Interviewer: The target is a STAS/SEC14 domain-containing protein from Hymenobacter: MPFSSPSETLYFSNAALQLTHDPAGGYLRLRWTPKGGTEAELRAAYQQVQQAMQHFRTGRTMSIHQERPLIPVAVQQWLATEWIPGSVRLAGYSHCAIVESHNPMARLASQGVALSAPASLAFRHFPTEADADAWLRA

The starting nanobody, numbered sequentially, is: QVQLVEYGGGSVQAGGYLRLSCVASGSTSSINVMGWYRQAPGKERELVASINIFGITYYADSVKGRFTISRDNAKNTVYLQMNSLKPEDTAVYYCAASLSGRYPTDYWGQGTQVTVSS

Computed backbone of the complex, before any changes:
């Protein structure tokens, strides 16, 4: 079921990502595009996510991977070793709800990042946005 | 462009074993995940096992403990060791690869028949 919030606001957009804030749910929505982006566009998008966590004072994210291209290995390594630890430390990153890719092979591609996440970051996968929303609101 | 060629299919008795291999050629540097699907007559194609570039694996419940996927990144080859085969494993087995940076791009082999007789 498609999901949206009437008070949701656009914070950032580039070729790879539409980033919105859902004030009713208290979380950021990361809607990754099927076209994807360059490594530079992906890194810029993730830095904007960290900035948005600071701006809105929320460490809760919904990352929507239903049509997301596989993330390049270099970006996955950077996420695991730099971006996630930095976001936990600097922005209070606490919850990552993954709305799973439609492609079952793609679902495996990102598991290295999840397995490397610090224990303070709750990482969970969901089949739908509605399921992820329920978890993030609880 | 990526091409996938499967090897190692055949007929065996229940309890036997087979090893499938799949060699990728072409523009292989962007391959992230390789895996095996199977399709039995009258059934939908199902993911059997997959392995990402970091060596993290997935197995369908029906094959856990019996099948082992492995990967040689230098040879762009994925292997499926199939032990303790059952008649229910009879299917056409397809190699698949998913590439970094694009979606929905999966490449498929032509398939290889595996037949397990009771």
């Amino acid at each position: 079921m498609p999901f949206s919030s009437p008070s949701e606001t656009l914070y950032f957009s580039n070729a790879a990502l539409q980033l919105t804030h859902d004030p009713a749910g208290g979380y950021l929505r990361l809607r990754w595009t099927p076209k994807g982006g360059t490594e530079a566009e992906l890194r810029a998008a993730y830095q904007q996510v960290q900035q948005a966590m600071q701006h809105f004072r929320t460490g809760r994210t919904m990352s929507i991977h239903q049509e997301r291209p596989l993330i390049p290995v270099a970006v996955q390594q950077w996420l695991a070793t730099e971006w996630i630890p930095g976001s936990v430390r600097l922005a209070g990153y606490s919850h990552c709800a993954i709305v799973e890719s439609h492609n079952p092979m793609a679902r495996l591609a990102s598991q290295g990042v999840a397995l490397s996440a610090p224990a303070s970051l709750a990482f969970r996968h969901f089949p739908t946005e509605a399921d992820a929303d329920a978890w993030l609101r609880a | 462009q990526v091409q996938l060629v499967e090897y190692g299919g055949g007929s065996v008795q229940a309890g036997g074993y087979l090893r499938l291999s799949c060699v990728a050629s072409g523009s292989t540097s962007s391959i992230n995940v390789m895996g095996w699907y199977r399709q039995a007559p009258g059934k939908e194609r199902e993911l059997v096992a997959s392995i990402n570039i970091f060596g993290i694996t997935y197995y369908a419940d029906s094959v856990k403990g019996r099948f082992t996927i492995s990967r040689d990144n230098a040879k762009n080859t994925v292997y499926l060791q199939m032990n303790s085969l059952k008649p229910e494993d009879t299917a056409v087995y397809y190699c698949a690869a998913s590439l970094s940076g694009r979606y929905p791009t999966d490449y498929w082999g032509q398939g290889t028949q595996v037949t397990v007789s009771s």

Designer: All structures and changes in binding here are computed, not measured.

Interviewer: The first variant changes binder methionine 34 to phenylalanine and serine 98 to leucine. Both original residues graze target Met105, and the serine also brushes Leu70. What happens?

Designer: The pair is expected to enhance affinity and becomes the reference. Phe34 stays marginal, while Leu98 in CDR3 nestles against target Leu70, Met105 and Ala106. Binder Leu47 and Ala96 also engage that methionine, though contacts with target Gln111 and Gln66 are lost. Covering a hydrophobic patch probably helps, but neither mutation is tested alone.

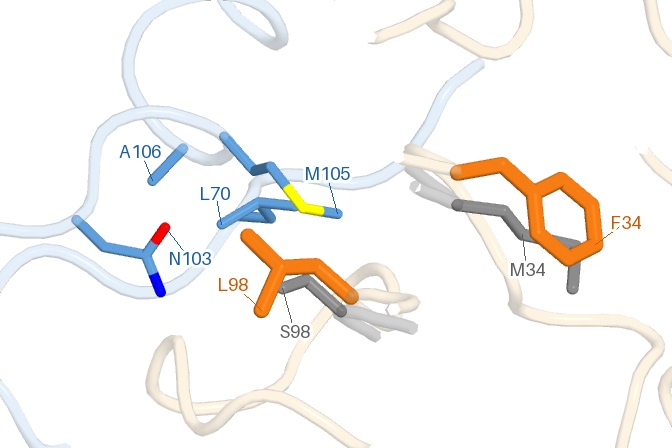
Serine 98 to leucine and methionine 34 to phenylalanine, old side chains gray and new orange, with target Leu70, Met105 and Ala106 in blue. These views use one predicted model apiece and draw its polar contacts as dashes; the description keeps to bonds found in a majority of the models.

Interviewer: What about leucine 99 to tyrosine, where CDR3 skims target Leu70?

Designer: That is a predicted loss, so leucine stays. Tyrosine also only skims Leu70, while binder Arg102 gains contact with target Gly37 and a salt bridge to Glu41. These contacts don't explain the loss.

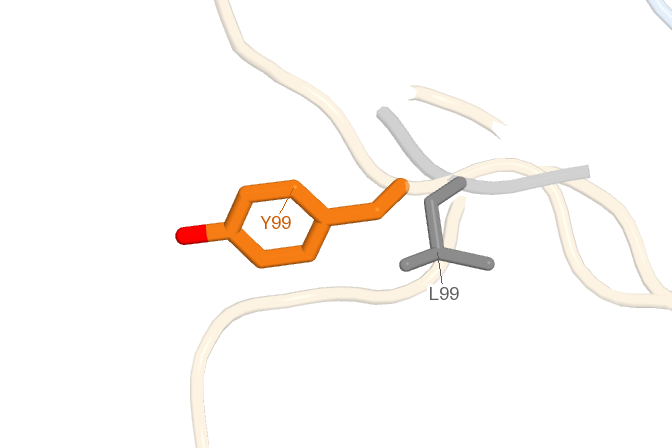
Leucine 99 to tyrosine, with no target residue near enough to draw.

Interviewer: Next come valine 33 to tryptophan and isoleucine 53 to glutamate. The CDR1 valine rests on target Met105 and Ala109, the CDR2 isoleucine on Val73.

Designer: Together they are expected to reduce affinity sharply and are dropped. No reliable binding arrangement emerges. Tryptophan may be too bulky, or glutamate's charge may suit a nonpolar neighbor poorly.

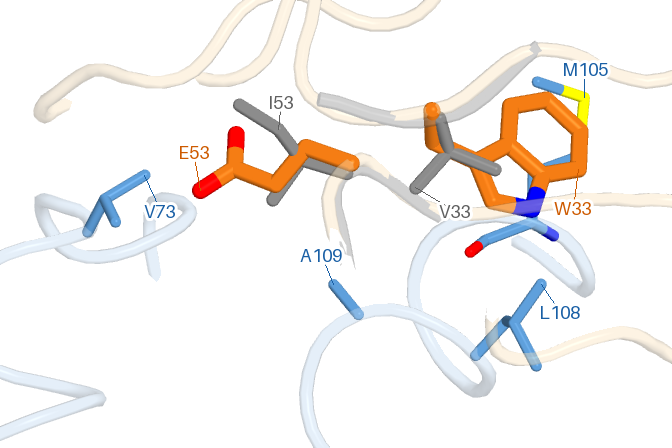
Valine 33 to tryptophan and isoleucine 53 to glutamate, overlaid on the earlier pose with target Val73, Met105 and Ala109.

Interviewer: In CDR1, Asn32 leans on target Leu70. How does asparagine 32 to glutamine fare?

Designer: It brings a predicted gain and joins the reference. Gln32 keeps that contact, reaches target Val73, and hydrogen bonds to Gln76 and the Ile71 backbone. Binder Ile56 also gains contact with target Leu108. The extra methylene plausibly brings the amide within reach of its partners.

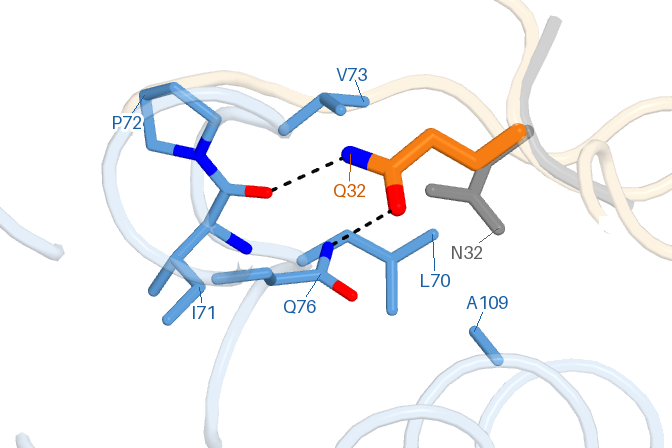
Asparagine 32 to glutamine, with target Leu70, Ile71, Val73 and Gln76.

Interviewer: And glycine 35 to asparagine with proline 104 to methionine? The glycine lightly touches target Met105, while the CDR3 proline has no consistent partner.

Designer: The predicted loss is large, and neither is kept. The nanobody sits differently, with Asn35 hydrogen bonding to the backbone of target Ser13 and Met104 grazing target Leu10, Gln18 and Thr20. Perhaps a side chain at 35 crowds the original interface, though replacing proline could also alter the loop.

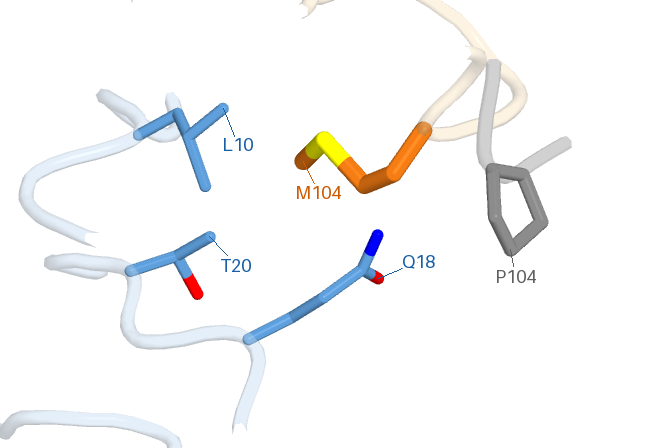
Proline 104 to methionine, with the old binder overlaid on the new pose near target Leu10, Gln18 and Thr20.

Interviewer: Consider leucine 98 to aspartate with arginine 102 to alanine. The leucine covers target Leu70, Met105 and Ala106; the arginine currently meets target Lys35 and Gly37 and pairs with Glu41.

Designer: This is predicted to be severely damaging, so the reference holds. The variant cannot be placed with confidence. Burying a carboxylate in a hydrophobic patch is probably costly, but removing the salt bridge may contribute.

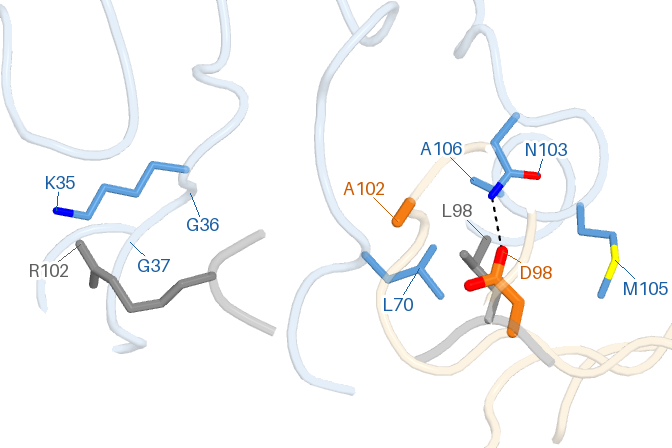
Leucine 98 to aspartate and arginine 102 to alanine, with target Lys35, Gly37, Leu70, Met105 and Ala106.

Interviewer: What does serine 100 to proline do? That CDR3 serine lies against target Leu70.

Designer: It is predicted to be tolerated, without real benefit, so serine remains. Proline meets target Ile71 and Pro72 instead. Binder Gly101 loses its backbone hydrogen bond to target Leu70, while binder Tyr103 gains one to target Pro34 and contacts Arg68. These exchanges may cancel out.

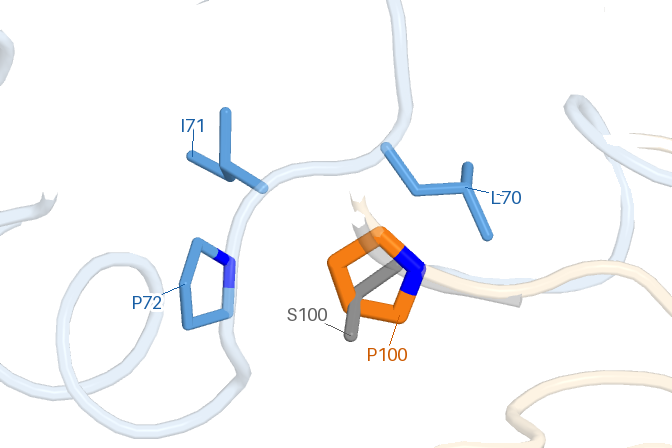
Serine 100 to proline, with target Leu70, Ile71 and Pro72.

Interviewer: In CDR2, Ile51 just reaches target Leu108. What about isoleucine 51 to valine?

Designer: Predicted affinity is essentially unchanged, and the reference keeps isoleucine. Valine makes the same glancing contact, suggesting that the missing carbon does little at the interface.

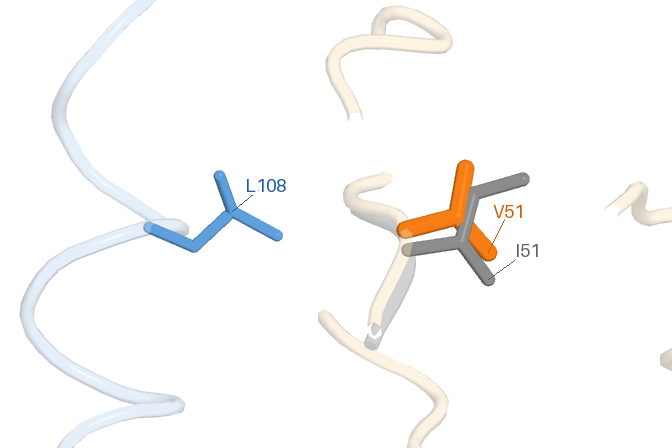
Isoleucine 51 to valine, beside target Leu108.

Interviewer: Then there is glutamine 32 to methionine. The glutamine touches target Leu70 and Val73 and hydrogen bonds to Ile71 and Gln76.

Designer: A large predicted loss rules it out, and no dependable complex is modelled. Methionine has similar reach but no amide. Given that the shorter asparagine also trails glutamine, this position appears to reward length and hydrogen bonding together.

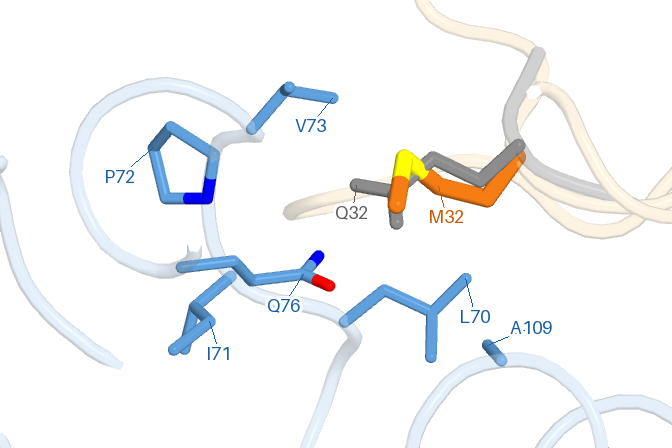
Glutamine 32 to methionine, overlaid on the earlier pose with target Leu70, Ile71, Val73 and Gln76.

Interviewer: Suppose phenylalanine 34 to methionine accompanies asparagine 52 to serine. The phenylalanine brushes target Met105, and the CDR2 asparagine sits against target Leu108, hydrogen bonding to its backbone.

Designer: That combination is predicted to be advantageous and becomes the reference. The restored Met34 remains peripheral, and Ser52 keeps the contact with target Leu108 without the hydrogen bond. The contacts don't explain the gain or show which mutation supplies it, but Phe34 appears dispensable.

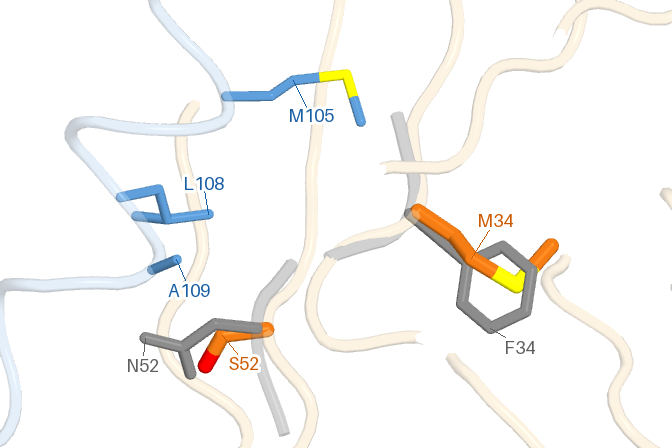
Asparagine 52 to serine and phenylalanine 34 to methionine, with target Met105, Leu108 and Ala109.

Interviewer: Binder Pro104 now rests against target Arg68. What follows from proline 104 to glycine?

Designer: It is expected to enhance affinity and is carried forward. Glycine only grazes target Asn103, but binder Thr105 and the Tyr103 backbone now hydrogen bond to that residue, replacing binder Asp106. Binder Arg102 adds a backbone bond to target Leu70, while binder Ala96 leaves target Met105. Glycine's flexibility probably lets CDR3 settle into a better fit.

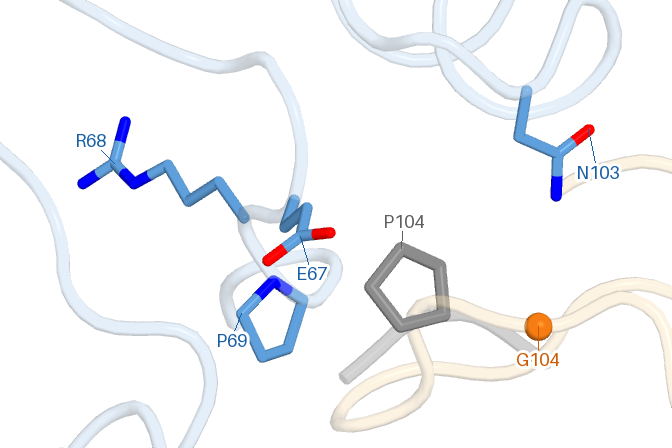
Proline 104 to glycine, with target Glu67, Arg68, Pro69 and Asn103.

Interviewer: How about valine 33 to histidine alone, at the contact with target Met105 and Ala109?

Designer: Histidine is expected to reduce affinity greatly, so valine stays. The variant has no convincing placement. Like the tryptophan-containing variant, it suggests a snug, nonpolar space with little room for a ring.

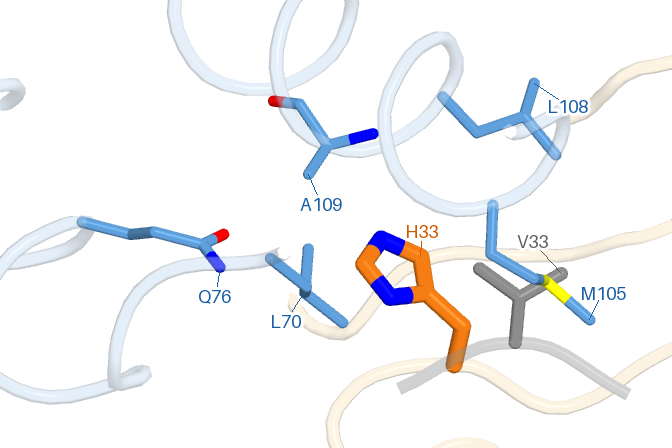
Valine 33 to histidine, overlaid on the earlier pose with target Met105, Leu108 and Ala109.

Interviewer: Now serine 100 to proline comes with threonine 105 to isoleucine. The serine skims target Leu70, Ile71 and Pro72; the threonine hydrogen bonds to target Asn103.

Designer: The result is a predicted loss, and neither is adopted. Pro100 presses against target Ile71, and Ile105 finds no lasting partner. Despite new contacts between binder Tyr103 and target Pro34, binder Gly101 and Arg102 lose their backbone bonds to target Leu70. Losing threonine's hydroxyl may matter, but proline, tolerated earlier, could also fit the altered loop less well.

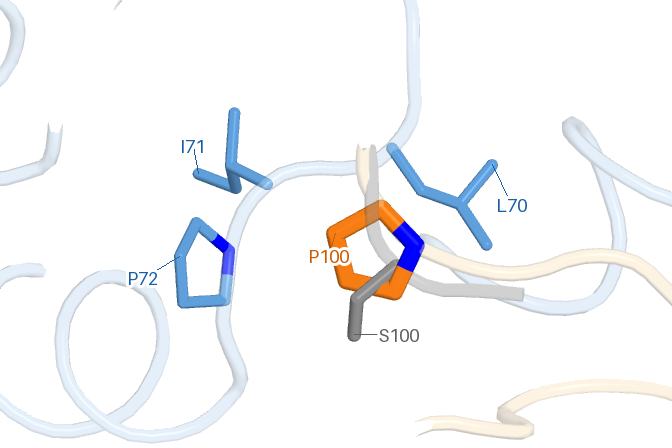
Serine 100 to proline in the paired variant, with target Leu70, Ile71 and Pro72.

Interviewer: Binder Arg102 holds target Leu70 backbone to backbone. What happens with arginine 102 to tryptophan?

Designer: It is predicted to be damaging, and arginine is retained. The backbone bond survives, but hydrogen bonds from binder Tyr103 to target Gln66 and from binder Thr105 to target Asn103 disappear. The bulky ring may unsettle its neighbors in the loop.

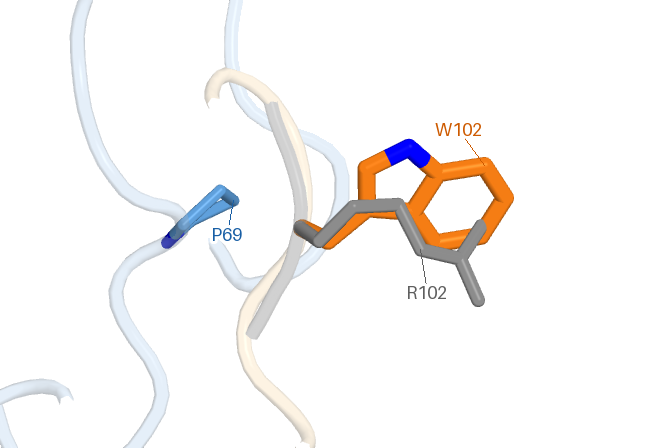
Arginine 102 to tryptophan, near target Pro69.

Interviewer: Take threonine 57 to glycine with alanine 97 to proline. The originals make only faint contact, with target Leu108 and Met105 respectively.

Designer: They give a large predicted loss and are discarded. How the variant would sit is uncertain. Glycine loosens a backbone, while proline restricts it and removes an amide hydrogen, so either could disturb the support for the binding loops.

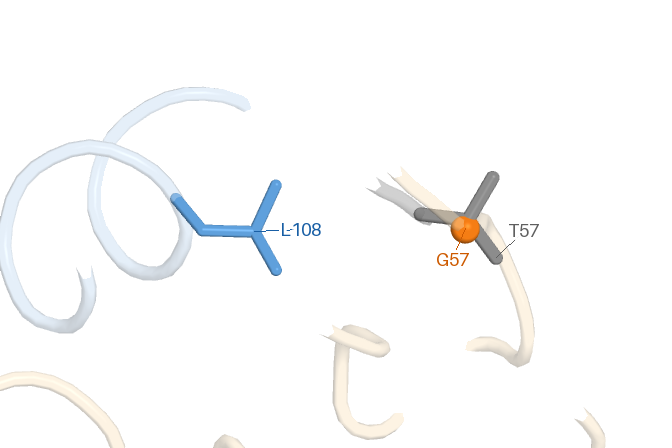
Threonine 57 to glycine, overlaid on the earlier pose beside target Leu108.

Interviewer: And serine 50 to lysine with tyrosine 103 to leucine? The serine grazes target Met105 and Leu108. The tyrosine lies along target Glu67, Arg68 and Asn103, hydrogen bonding to Gln66 and Asn103.

Designer: This pair is predicted to be highly damaging, leaving the reference unchanged. No trustworthy arrangement appears. Leucine lacks tyrosine's ring and hydroxyl, and lysine brings bulk and charge toward hydrophobic residues. Either could be responsible.

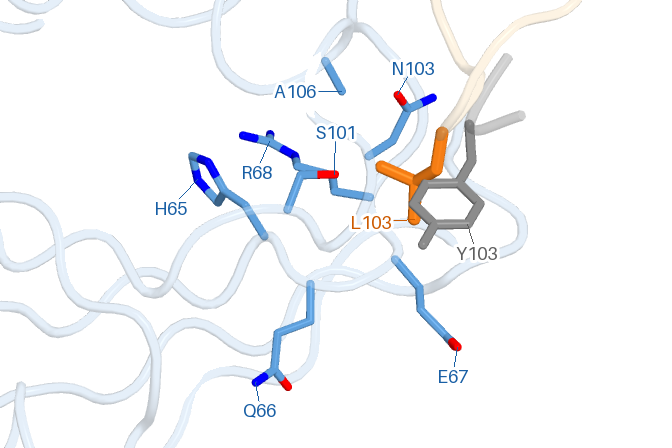
Tyrosine 103 to leucine, overlaid on the earlier pose with target Gln66, Glu67, Arg68 and Asn103.

Interviewer: What of glycine 101 to threonine? The glycine shares a backbone hydrogen bond with target Leu70.

Designer: Threonine is expected to reduce affinity, so glycine stays. The new residue merely brushes target Pro69 and Leu70. The bond vanishes, as do backbone bonds from binder Arg102 to target Leu70 and binder Tyr103 to target Asn103. A branched side chain probably hinders the loop shape that glycine permits.

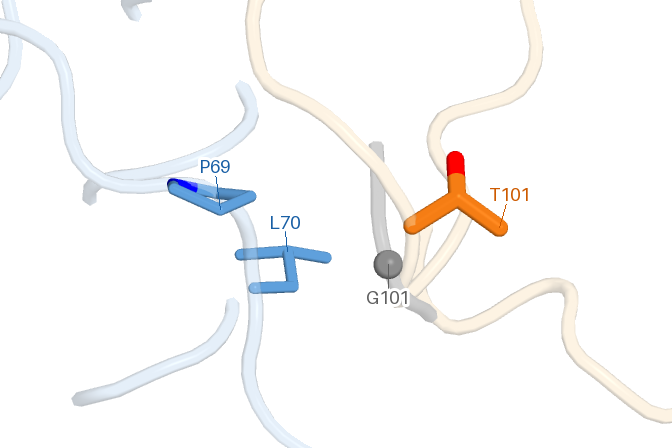
Glycine 101 to threonine, with target Pro69 and Leu70.

Interviewer: In CDR2, Ile56 lies on the target's helical Leu108, Gln111 and Leu115. How does isoleucine 56 to tyrosine compare?

Designer: It is predicted to be tolerated, with no clear advantage, and is not kept. Tyrosine preserves those contacts and adds target Gly112, while binder Tyr103 gains target Pro69 but loses its bond to Gln66. There seems to be room here for a larger side chain.

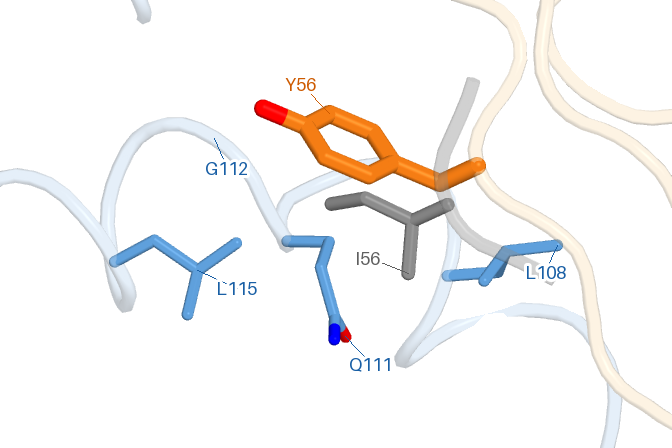
Isoleucine 56 to tyrosine, with target Leu108, Gln111, Gly112 and Leu115.

Interviewer: Which design comes out best overall?

Designer: The one combining asparagine 32 to glutamine, asparagine 52 to serine, serine 98 to leucine and proline 104 to glycine, for a large predicted gain over the start and a confidently modelled interface. Its sequence is: QVQLVEYGGGSVQAGGYLRLSCVASGSTSSIQVMGWYRQAPGKERELVASISIFGITYYADSVKGRFTISRDNAKNTVYLQMNSLKPEDTAVYYCAALLSGRYGTDYWGQGTQVTVSS

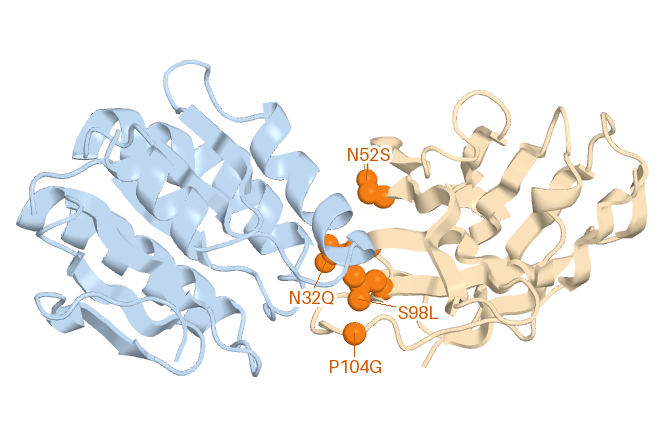
The whole final complex, target pale blue and binder pale orange, with side chains that differ from the start as orange spheres.

Interviewer: What does this target want from a binder?

Designer: The predictions favor nonpolar cover around target Leu70, Met105, Ala106 and Ala109, supplied by the binder's compact Val33 and its Leu98, with framework Tyr37 and Leu47 alongside. Near target Leu108, they accept a small serine at binder position 52 and either isoleucine or tyrosine at 56.

They also favor hydrogen bonds around that patch. On the binder, that means a long amide at 32, tyrosine at 103, probably a hydroxyl at 105, and glycines at 101 and 104, which seem to let the CDR3 backbone reach target Leu70 and Asn103.

They discourage rings at binder positions 33, 99 and 102, losing the amide at 32, and branching at 101. Charges at 50, 53 or 98 also look risky, though that evidence comes only from paired mutations.